# Side-chain swaps in a nanobody designed against pyruvate dehydrogenase E2

The target was the pyruvate dehydrogenase E2 component (dihydrolipoamide acetyltransferase) of Alteromonadaceae bacterium 2753L.S.0a.02.

Target sequence: MSMALCVLNQHMFSLIFKALNKAFVTDEKDAMEEESPEVIITEQSVIRVPNIGSQSAEIIEIHAKKGDIIKTDQVLIVLESEKCVLEIPSPYLCKIEEVLVHIGNIVSENDALIQVSPHS

Starting nanobody, numbered sequentially along the chain: EVQLVESGGGLVQPGGSLRLSCAASGSISSYLVLAWYRQAPGKGRELVAGITRNGLTEYADSVKGRFTISRDNAKNTLYLQMNSLRPEDTAVYYCAFIRAIRGLTSFRFYWGQGTLVTVSS

Modelled complex:
């Protein structure tokens, strides 16, 4: 499933192109004003590698550091497998307590990435 | 976060050509779509052309056959070759690098600052 999402055929790209043409998004966070409710946590948690459709992937970008306040869906980590690049968004509004990985690490589904705590 | 700088804009006569460049501060190979948008004065920003990681291209109908998008991963640069320019192509042109969030249902955009193209006799 996820490998098919990363390797596009022309028909899929035509659909994505139309969707992208309808988006008038500037490079400002407030231009992507989010109406979805924030997902909160009440105790410490660990953000883990989701199902990535591959046996493993390499961490190529990390966008979180200790002390950051992260909103739901904010990009935390970018993974690269043999066939695709996938962004891992935060599942909730949280504070970053510890980043458990480094760029270049090889990770698999359910590996720990980031320790987080409640915000507010 | 990647920084994008467009260049190559300017004043050109109708029927002329320009080549726009978008230099990135890092690798461009990790994005789902690299794209050019444009915004004419007093108008909304519109998608002009896009190119995928595996090289598929799409164009707005208004520019098909006249514009060509391309990329050079070694130079971390996205290009737009604009031929047979018309006055209605006058706009600020922006490059955009696009990643998917949660598959193909949400997108994150990274924008350049824009380069002005004026097509006038």
């Amino acid at each position: 499933m996820s490998m098919a999402l990363c390797v596009l055929n022309q028909h899929m790209f035509s659909l994505i192109f139309k969707a992208l043409n309808k988006a008038f998004v500037t490079d400002e966070k407030d231009a992507m004003e989010e109406e979805s409710p924030e997902v909160i946590i009440t105790e410490q948690s660990v953000i883990r590698v989701p199902n990535i459709g591959s046996q493993s992937a390499e961490i190529i970008e990390i966008h979180a550091k200790k002390g950051d306040i992260i909103k739901t869906d904010q990009v935390l980590i970018v993974l690269e497998s043999e066939k695709c690049v996938l962004e891992i968004p935060s599942p909730y509004l949280c504070k970053i307590e510890e980043v458990l990985v480094h760029i270049g690490n090889i990770v698999s589904e359910n590996d720990a990435l980031i320790q987080v705590s409640p915000h507010s | 976060e990647v920084q994008l700088v467009e260049s190559g804009g300017g004043l050109v006569q109708p029927g002329g050509s320009l080549r726009l460049s978008c230099a990135a501060s890092g690798s461009i190979s990790s994005y789902l779509v690299l794209a050019w948008y444009r915004q004419a004065p007093g108008k909304g920003r519109e998608l002009v052309a896009g190119i995928t990681r595996n090289g598929l291209t799409e164009y707005a109908d208004s520019v098909k056959g006249r514009f060509t998008i391309s990329r050079d991963n070694a130079k971390n640069t996205l290009y737009l070759q604009m031929n047979s320019l018309r006055p209605e192509d006058t706009a600020v042109y922006y490059c955009a690098f696009i990643r998917a969030i949660r598959g193909l249902t949400s997108f994150r955009f990274y924008w350049g600052q824009g380069t002005l193209v004026t097509v006038s006799s």

All structures and binding outcomes described here were computed rather than measured.

1. The first variant combined L56M in CDR2 with F107K and F109H in CDR3. L56 had rested against target N9 and F13, while the two phenylalanines covered target I16, L20 and A23. When assessed, the binder was predicted to underperform the starting design, which was retained. It could not be placed reliably on the target, perhaps because polar side chains suited that hydrophobic helix face poorly.

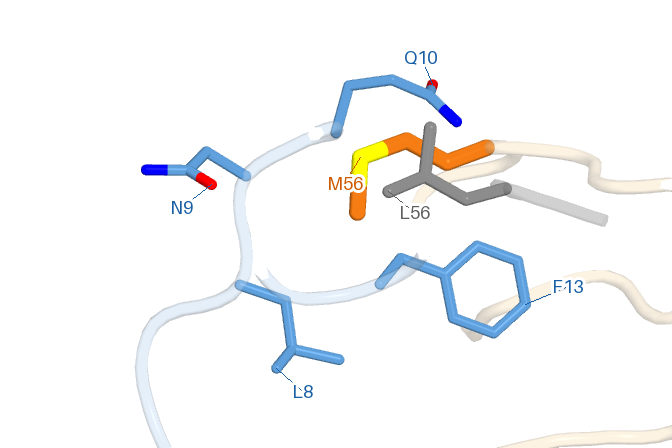
L56M beside target L8, N9, Q10 and F13, with the old side chain gray, the new one orange and target residues blue. Each close-up shows one of several predicted models, with close polar atoms joined by dashes; the description keeps to bonds found in a majority of the models.

2. R99Q and R102T replaced CDR3 arginines that formed salt bridges, the first with target E61 and E87 and the second with target D73. The swaps weakened predicted binding and were dropped. No dependable pose emerged; removing positive charge from opposite an acidic surface was a plausible cause.

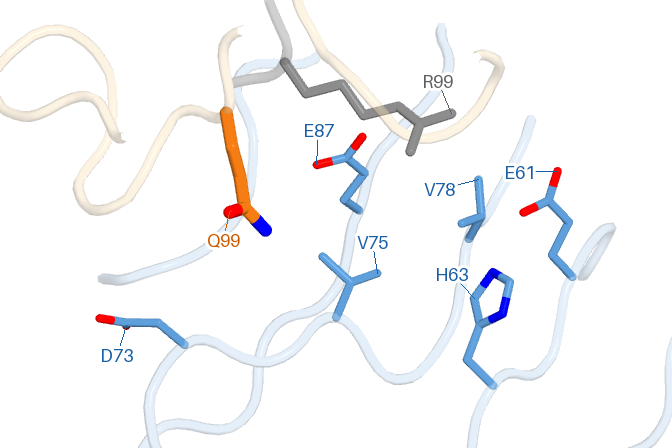
R99Q with target residues including E61, V78 and E87.

3. Y59F altered a CDR2 residue that only grazed target F17, and R102Y replaced the arginine paired with target D73. The variant gained greatly in predicted affinity and became the best design so far. F59 remained peripheral, but Y102 lay against target M3, P50 and I88. Target E87 gained backbone hydrogen bonds with binder A100 and Y102, a salt bridge with binder R108 and a hydrogen bond with binder Y110. The aromatic ring probably helped seat CDR3 along this target strand, although neither swap was tested alone.

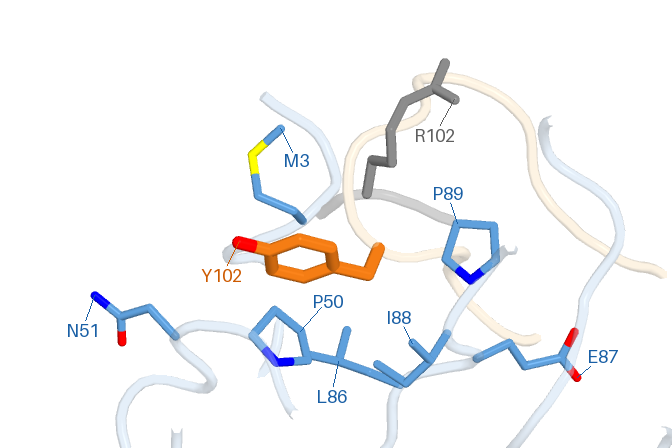
R102Y among target M3, P50, E87 and I88.

4. S29Y, I101V and Y102R came next. S29 had brushed target E80, I101 had contacted target V75 and P89, and Y102 had lain along the target's E87 strand. On assessment, the modelled binder fell far below the best design so far. Y29 hydrogen-bonded to target E80 and R102 regained target D73, but V101 made little contact and both backbone bonds to target E87 disappeared. The new polar contacts apparently could not replace a well-seated loop.

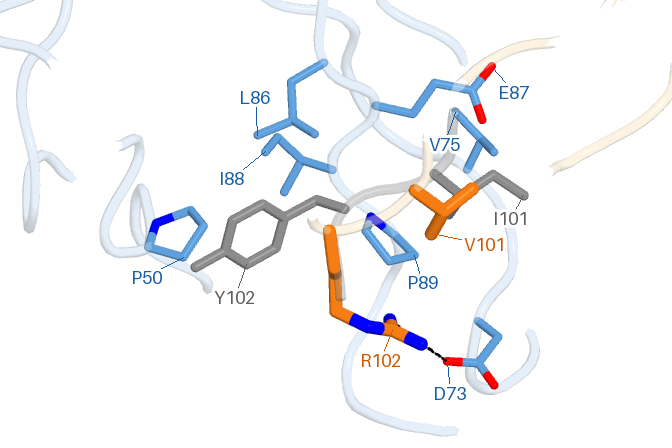
Y102R and I101V near target D73, V75, E87 and P89.

5. S30F and L32R changed CDR1 residues touching target V85 and target L5 and L8, respectively, while G103S changed one without a steady partner. Together they greatly weakened predicted binding. The pose shifted, with F30 meeting target H63, Q74 and V75, R32 pairing with target E87, and binder R53 leaving target E80 for E61 and E87. Added bulk and charge in CDR1 may have favored a poorer alignment.

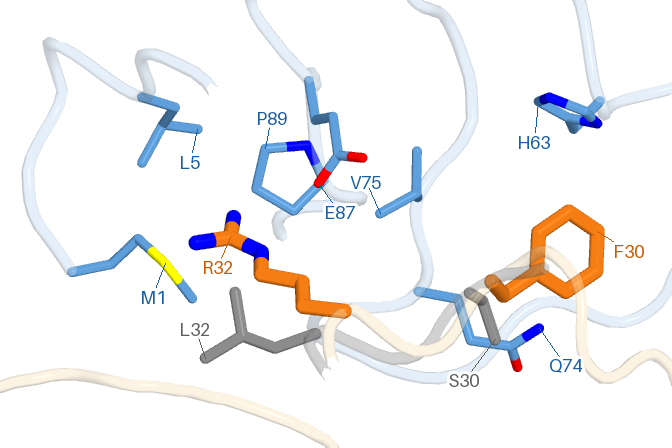
L32R and S30F near target H63, Q74, V75 and E87, with the old binder laid onto the new pose.

6. G50D replaced a CDR2 glycine lying close to target F13 and F17, and F107V removed a ring that contacted target L5 and L20. The variant lost much of its predicted affinity. Neither new residue held a steady contact, and the binder shifted, losing hydrogen bonds to target L8 and N21. A carboxylate beside aromatic rings, reduced hydrophobic coverage, or both could have been responsible.

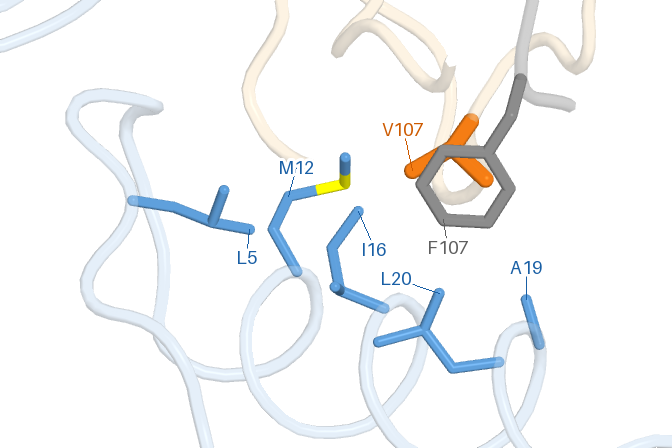
F107V with target L5, M12, I16, A19 and L20.

7. I51L, T57I and L104A were made together. I51 had scarcely reached target F13, the T57 backbone had bonded to target Q10, and L104 had touched target D73 while its backbone bonded to target S2. Once assessed, the binder was predicted to outperform the best design so far, and all three swaps were kept. L51 and I57 preserved the old contacts, whereas A104 merely skimmed target L5. Contacts elsewhere were gained at target V7 and E80 and lost at L8 and M3, leaving no clear explanation.

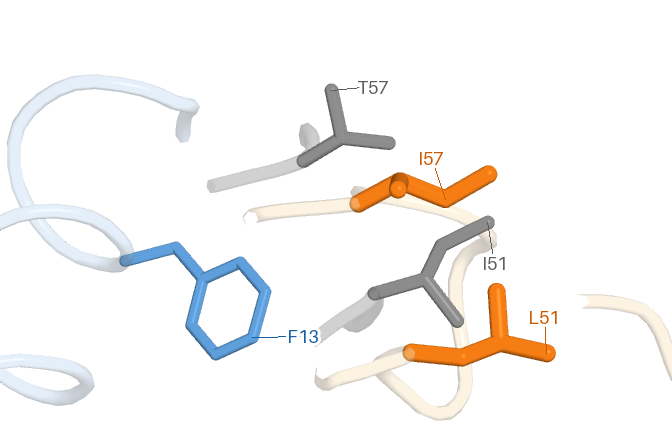
T57I and I51L with target F13.

8. I101L rebranched a side chain resting on target P89, and G103K replaced a glycine in marginal contact with target M1. The pair weakened modelled binding and was set aside. L101 only brushed target L86 and E87, K103 found no lasting partner, and binder R53 lost its hydrogen bond to target S81. Isoleucine may have fitted better against the target's proline, or the loop may have needed glycine's flexibility.

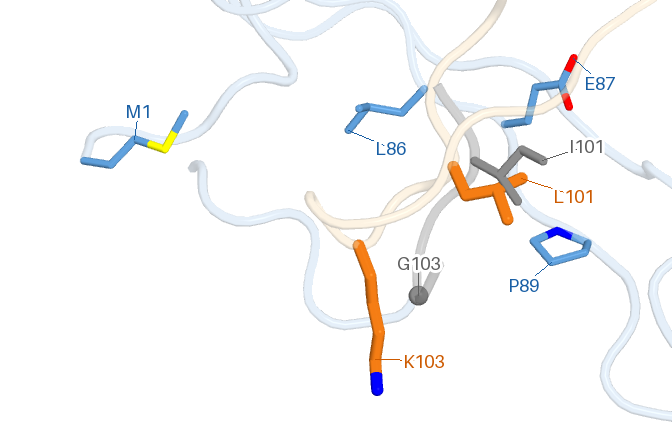
I101L and G103K with target M1, L86, E87 and P89.

9. L32D replaced a leucine touching target V7, and Y110K a tyrosine hydrogen-bonded to target E87. The variant gained predicted affinity, and both swaps were carried forward. K110 had no steady contact, but D32 nestled against target L5 and V85 and hydrogen-bonded to the latter's backbone. This anchor for CDR1 was the likelier source of the gain, though it was not isolated.

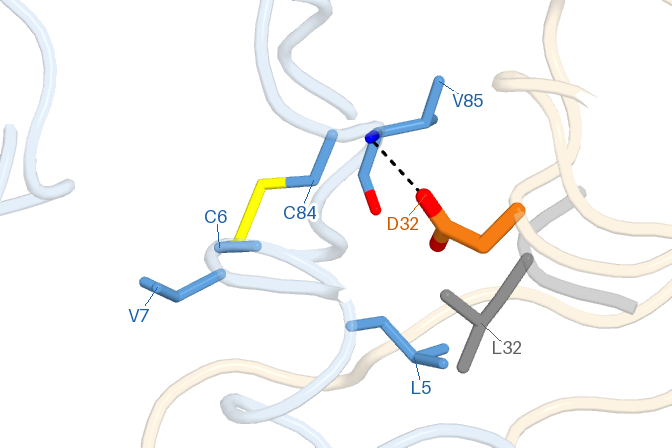
L32D beside target L5, V7, C84 and V85.

10. Y31V, N54L and R108P spanned all three CDRs. Y31 had grazed target V85, N54 had bonded to the backbone of target L8, and R108 had formed a salt bridge with target E87. The computed assessment put this binder far behind the best design so far. No reliable pose was found, possibly because neither leucine nor proline could supply those polar bonds, or because proline distorted CDR3.

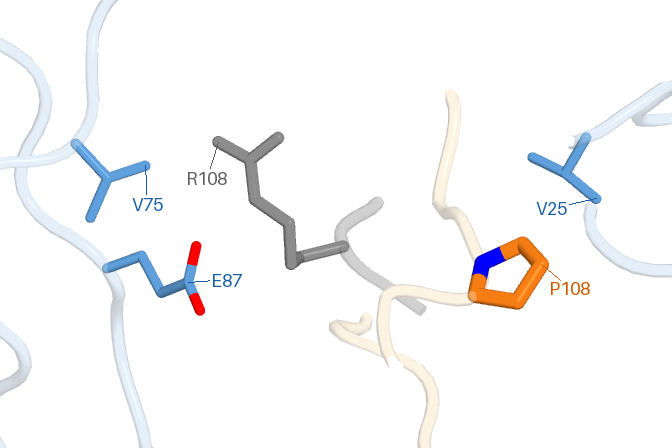
R108P near target V25, V75 and E87, with the variant laid onto the earlier design's pose.

11. Y102S and F107I removed two CDR3 rings, the first contacting target M3, P50, L86 and I88, the second target M1, S2, L5 and L20. The swaps sharply weakened predicted binding. The complex could not be modelled with confidence, and the smaller side chains presumably failed to span these largely hydrophobic patches.

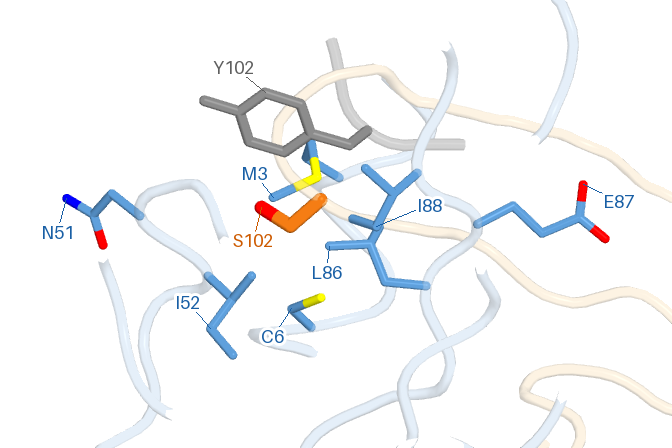
Y102S near target M3, L86, E87 and I88, with the variant laid onto the earlier design's pose.

12. G50I and G103V put branched side chains in place of two glycines, one just reaching target F13 and F17 and the other lacking a stable contact. The variant suffered a large loss of predicted affinity, and its placement was uncertain. Crowding of the target helix by I50 would agree with the result for G50D, but V103 might also have strained CDR3.

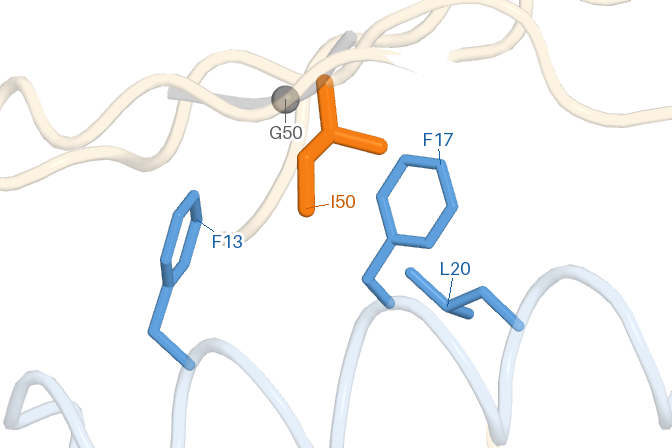
G50I beside target F13, F17 and L20.

13. D32P replaced the aspartate bonded to the backbone of target V85, and L51M changed a residue at the fringe of target F13. When assessed, the binder was predicted to underperform the best design so far by a wide margin. M51 stayed peripheral, and P32 still touched target L5 and V85 but lacked the hydrogen bond. Nearby binder residues also lost contacts with target L8, L20 and C84, suggesting that proline could not support the same arrangement, although a cost from M51 remained possible.

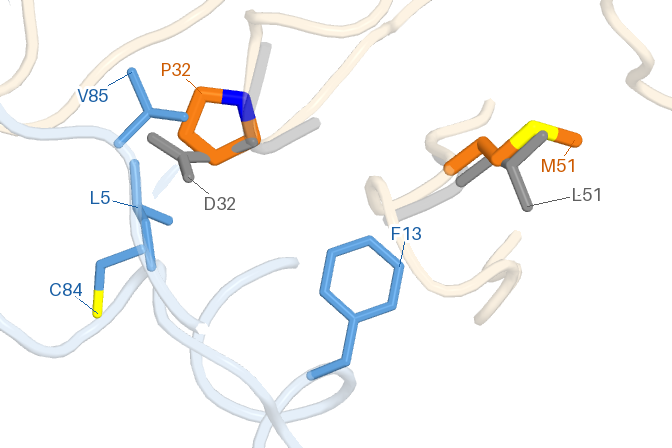
D32P and L51M with target L5, F13, C84 and V85.

14. The lone swap S106N changed a CDR3 residue whose backbone hydrogen-bonded to target S2. It strengthened predicted binding and was kept. N106 preserved that bond, while binder A100 and A104 lost contacts with target S2. The gain belonged to this swap, but the contacts did not explain it.

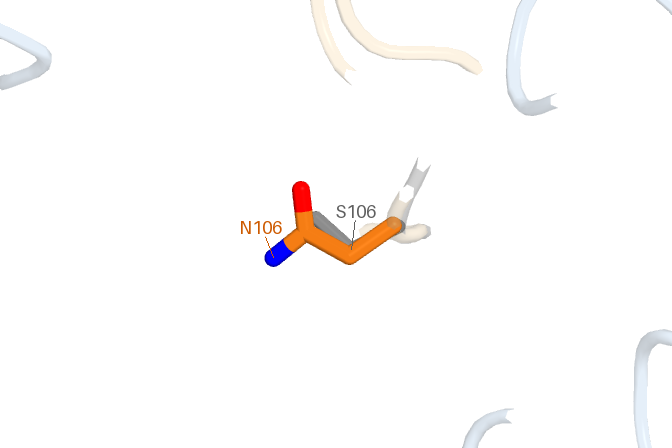
S106N, with no target residue close enough to be drawn.

15. L51I restored the original residue at the edge of target F13, while R99T removed an arginine that bridged target E61 and E87 and lay across target V78 and V85. The variant lost heavily in predicted affinity and yielded no trustworthy pose. Since earlier designs had tolerated I51, the loss of arginine's charge and reach was the more probable cause.

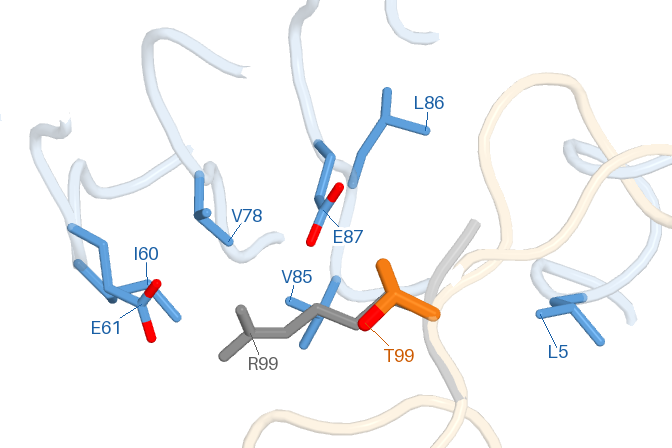
R99T near target E61, V78, V85 and E87, with the variant laid onto the earlier design's pose.

16. D32L was paired with R99T, replacing both the aspartate bonded to target V85 and the arginine between target E61 and E87. On assessment, the modelled binder fell far short of the best design so far and could not be positioned reliably. Leucine could not accept the hydrogen bond, nor threonine form the salt bridges, so both swaps may have contributed.

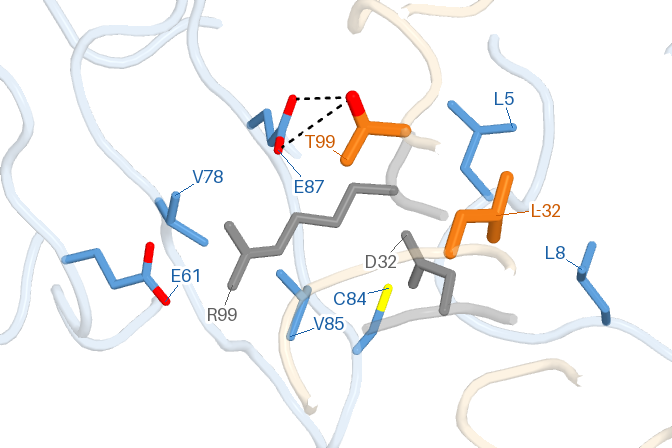
R99T and D32L with target L5, E61, V85 and E87.

The best design overall was variant 14, which carried L32D, I51L, T57I, Y59F, R102Y, L104A, S106N and Y110K. It was predicted to bind far better than the starting nanobody, through a confidently modelled interface.

Final sequence: EVQLVESGGGLVQPGGSLRLSCAASGSISSYDVLAWYRQAPGKGRELVAGLTRNGLIEFADSVKGRFTISRDNAKNTLYLQMNSLRPEDTAVYYCAFIRAIYGATNFRFKWGQGTLVTVSS

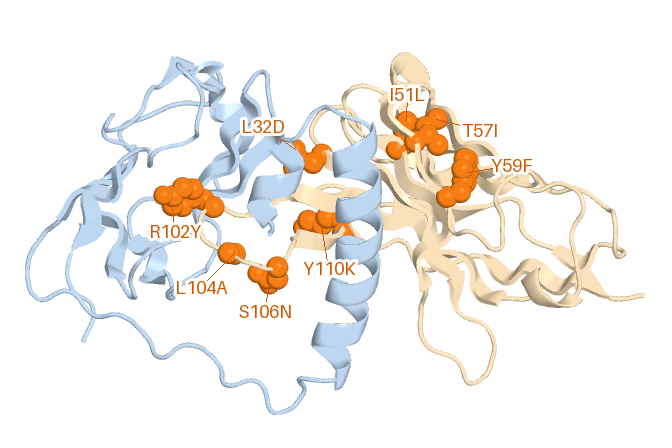
The final complex, with the target pale blue, the binder pale orange and side chains that differ from the start shown as orange spheres.

The predictions favored a binder that engaged both the target's strands and its helices. On the strands, they favored a long, positive side chain at binder position 99 for target E61 and E87, and an aromatic ring at 102 against target P50, L86 and I88, with the CDR3 backbone paired to target E87. Binder D32 supplied a short hydrogen-bond acceptor for target V85, I101 covered target P89, and R53 and R108 complemented target E80 and E87.

On the helices, the favored surface was mostly hydrophobic. Binder V33, L47, L56, I98 and the aromatic F107 covered target L5, F13, F17 and L20, with glycine at binder position 50 apparently leaving room for the target's rings. Binder Y37, N54 and E58 added hydrogen bonds around this patch.

The predictions disfavored variants that neutralized binder R99, removed the rings at 102 or 107, enlarged G50 or G103, or placed arginine at 32 or proline at 32 or 108. Because those swaps always came with others, the preferences were best supported where they recurred, as at positions 99, 102 and 107.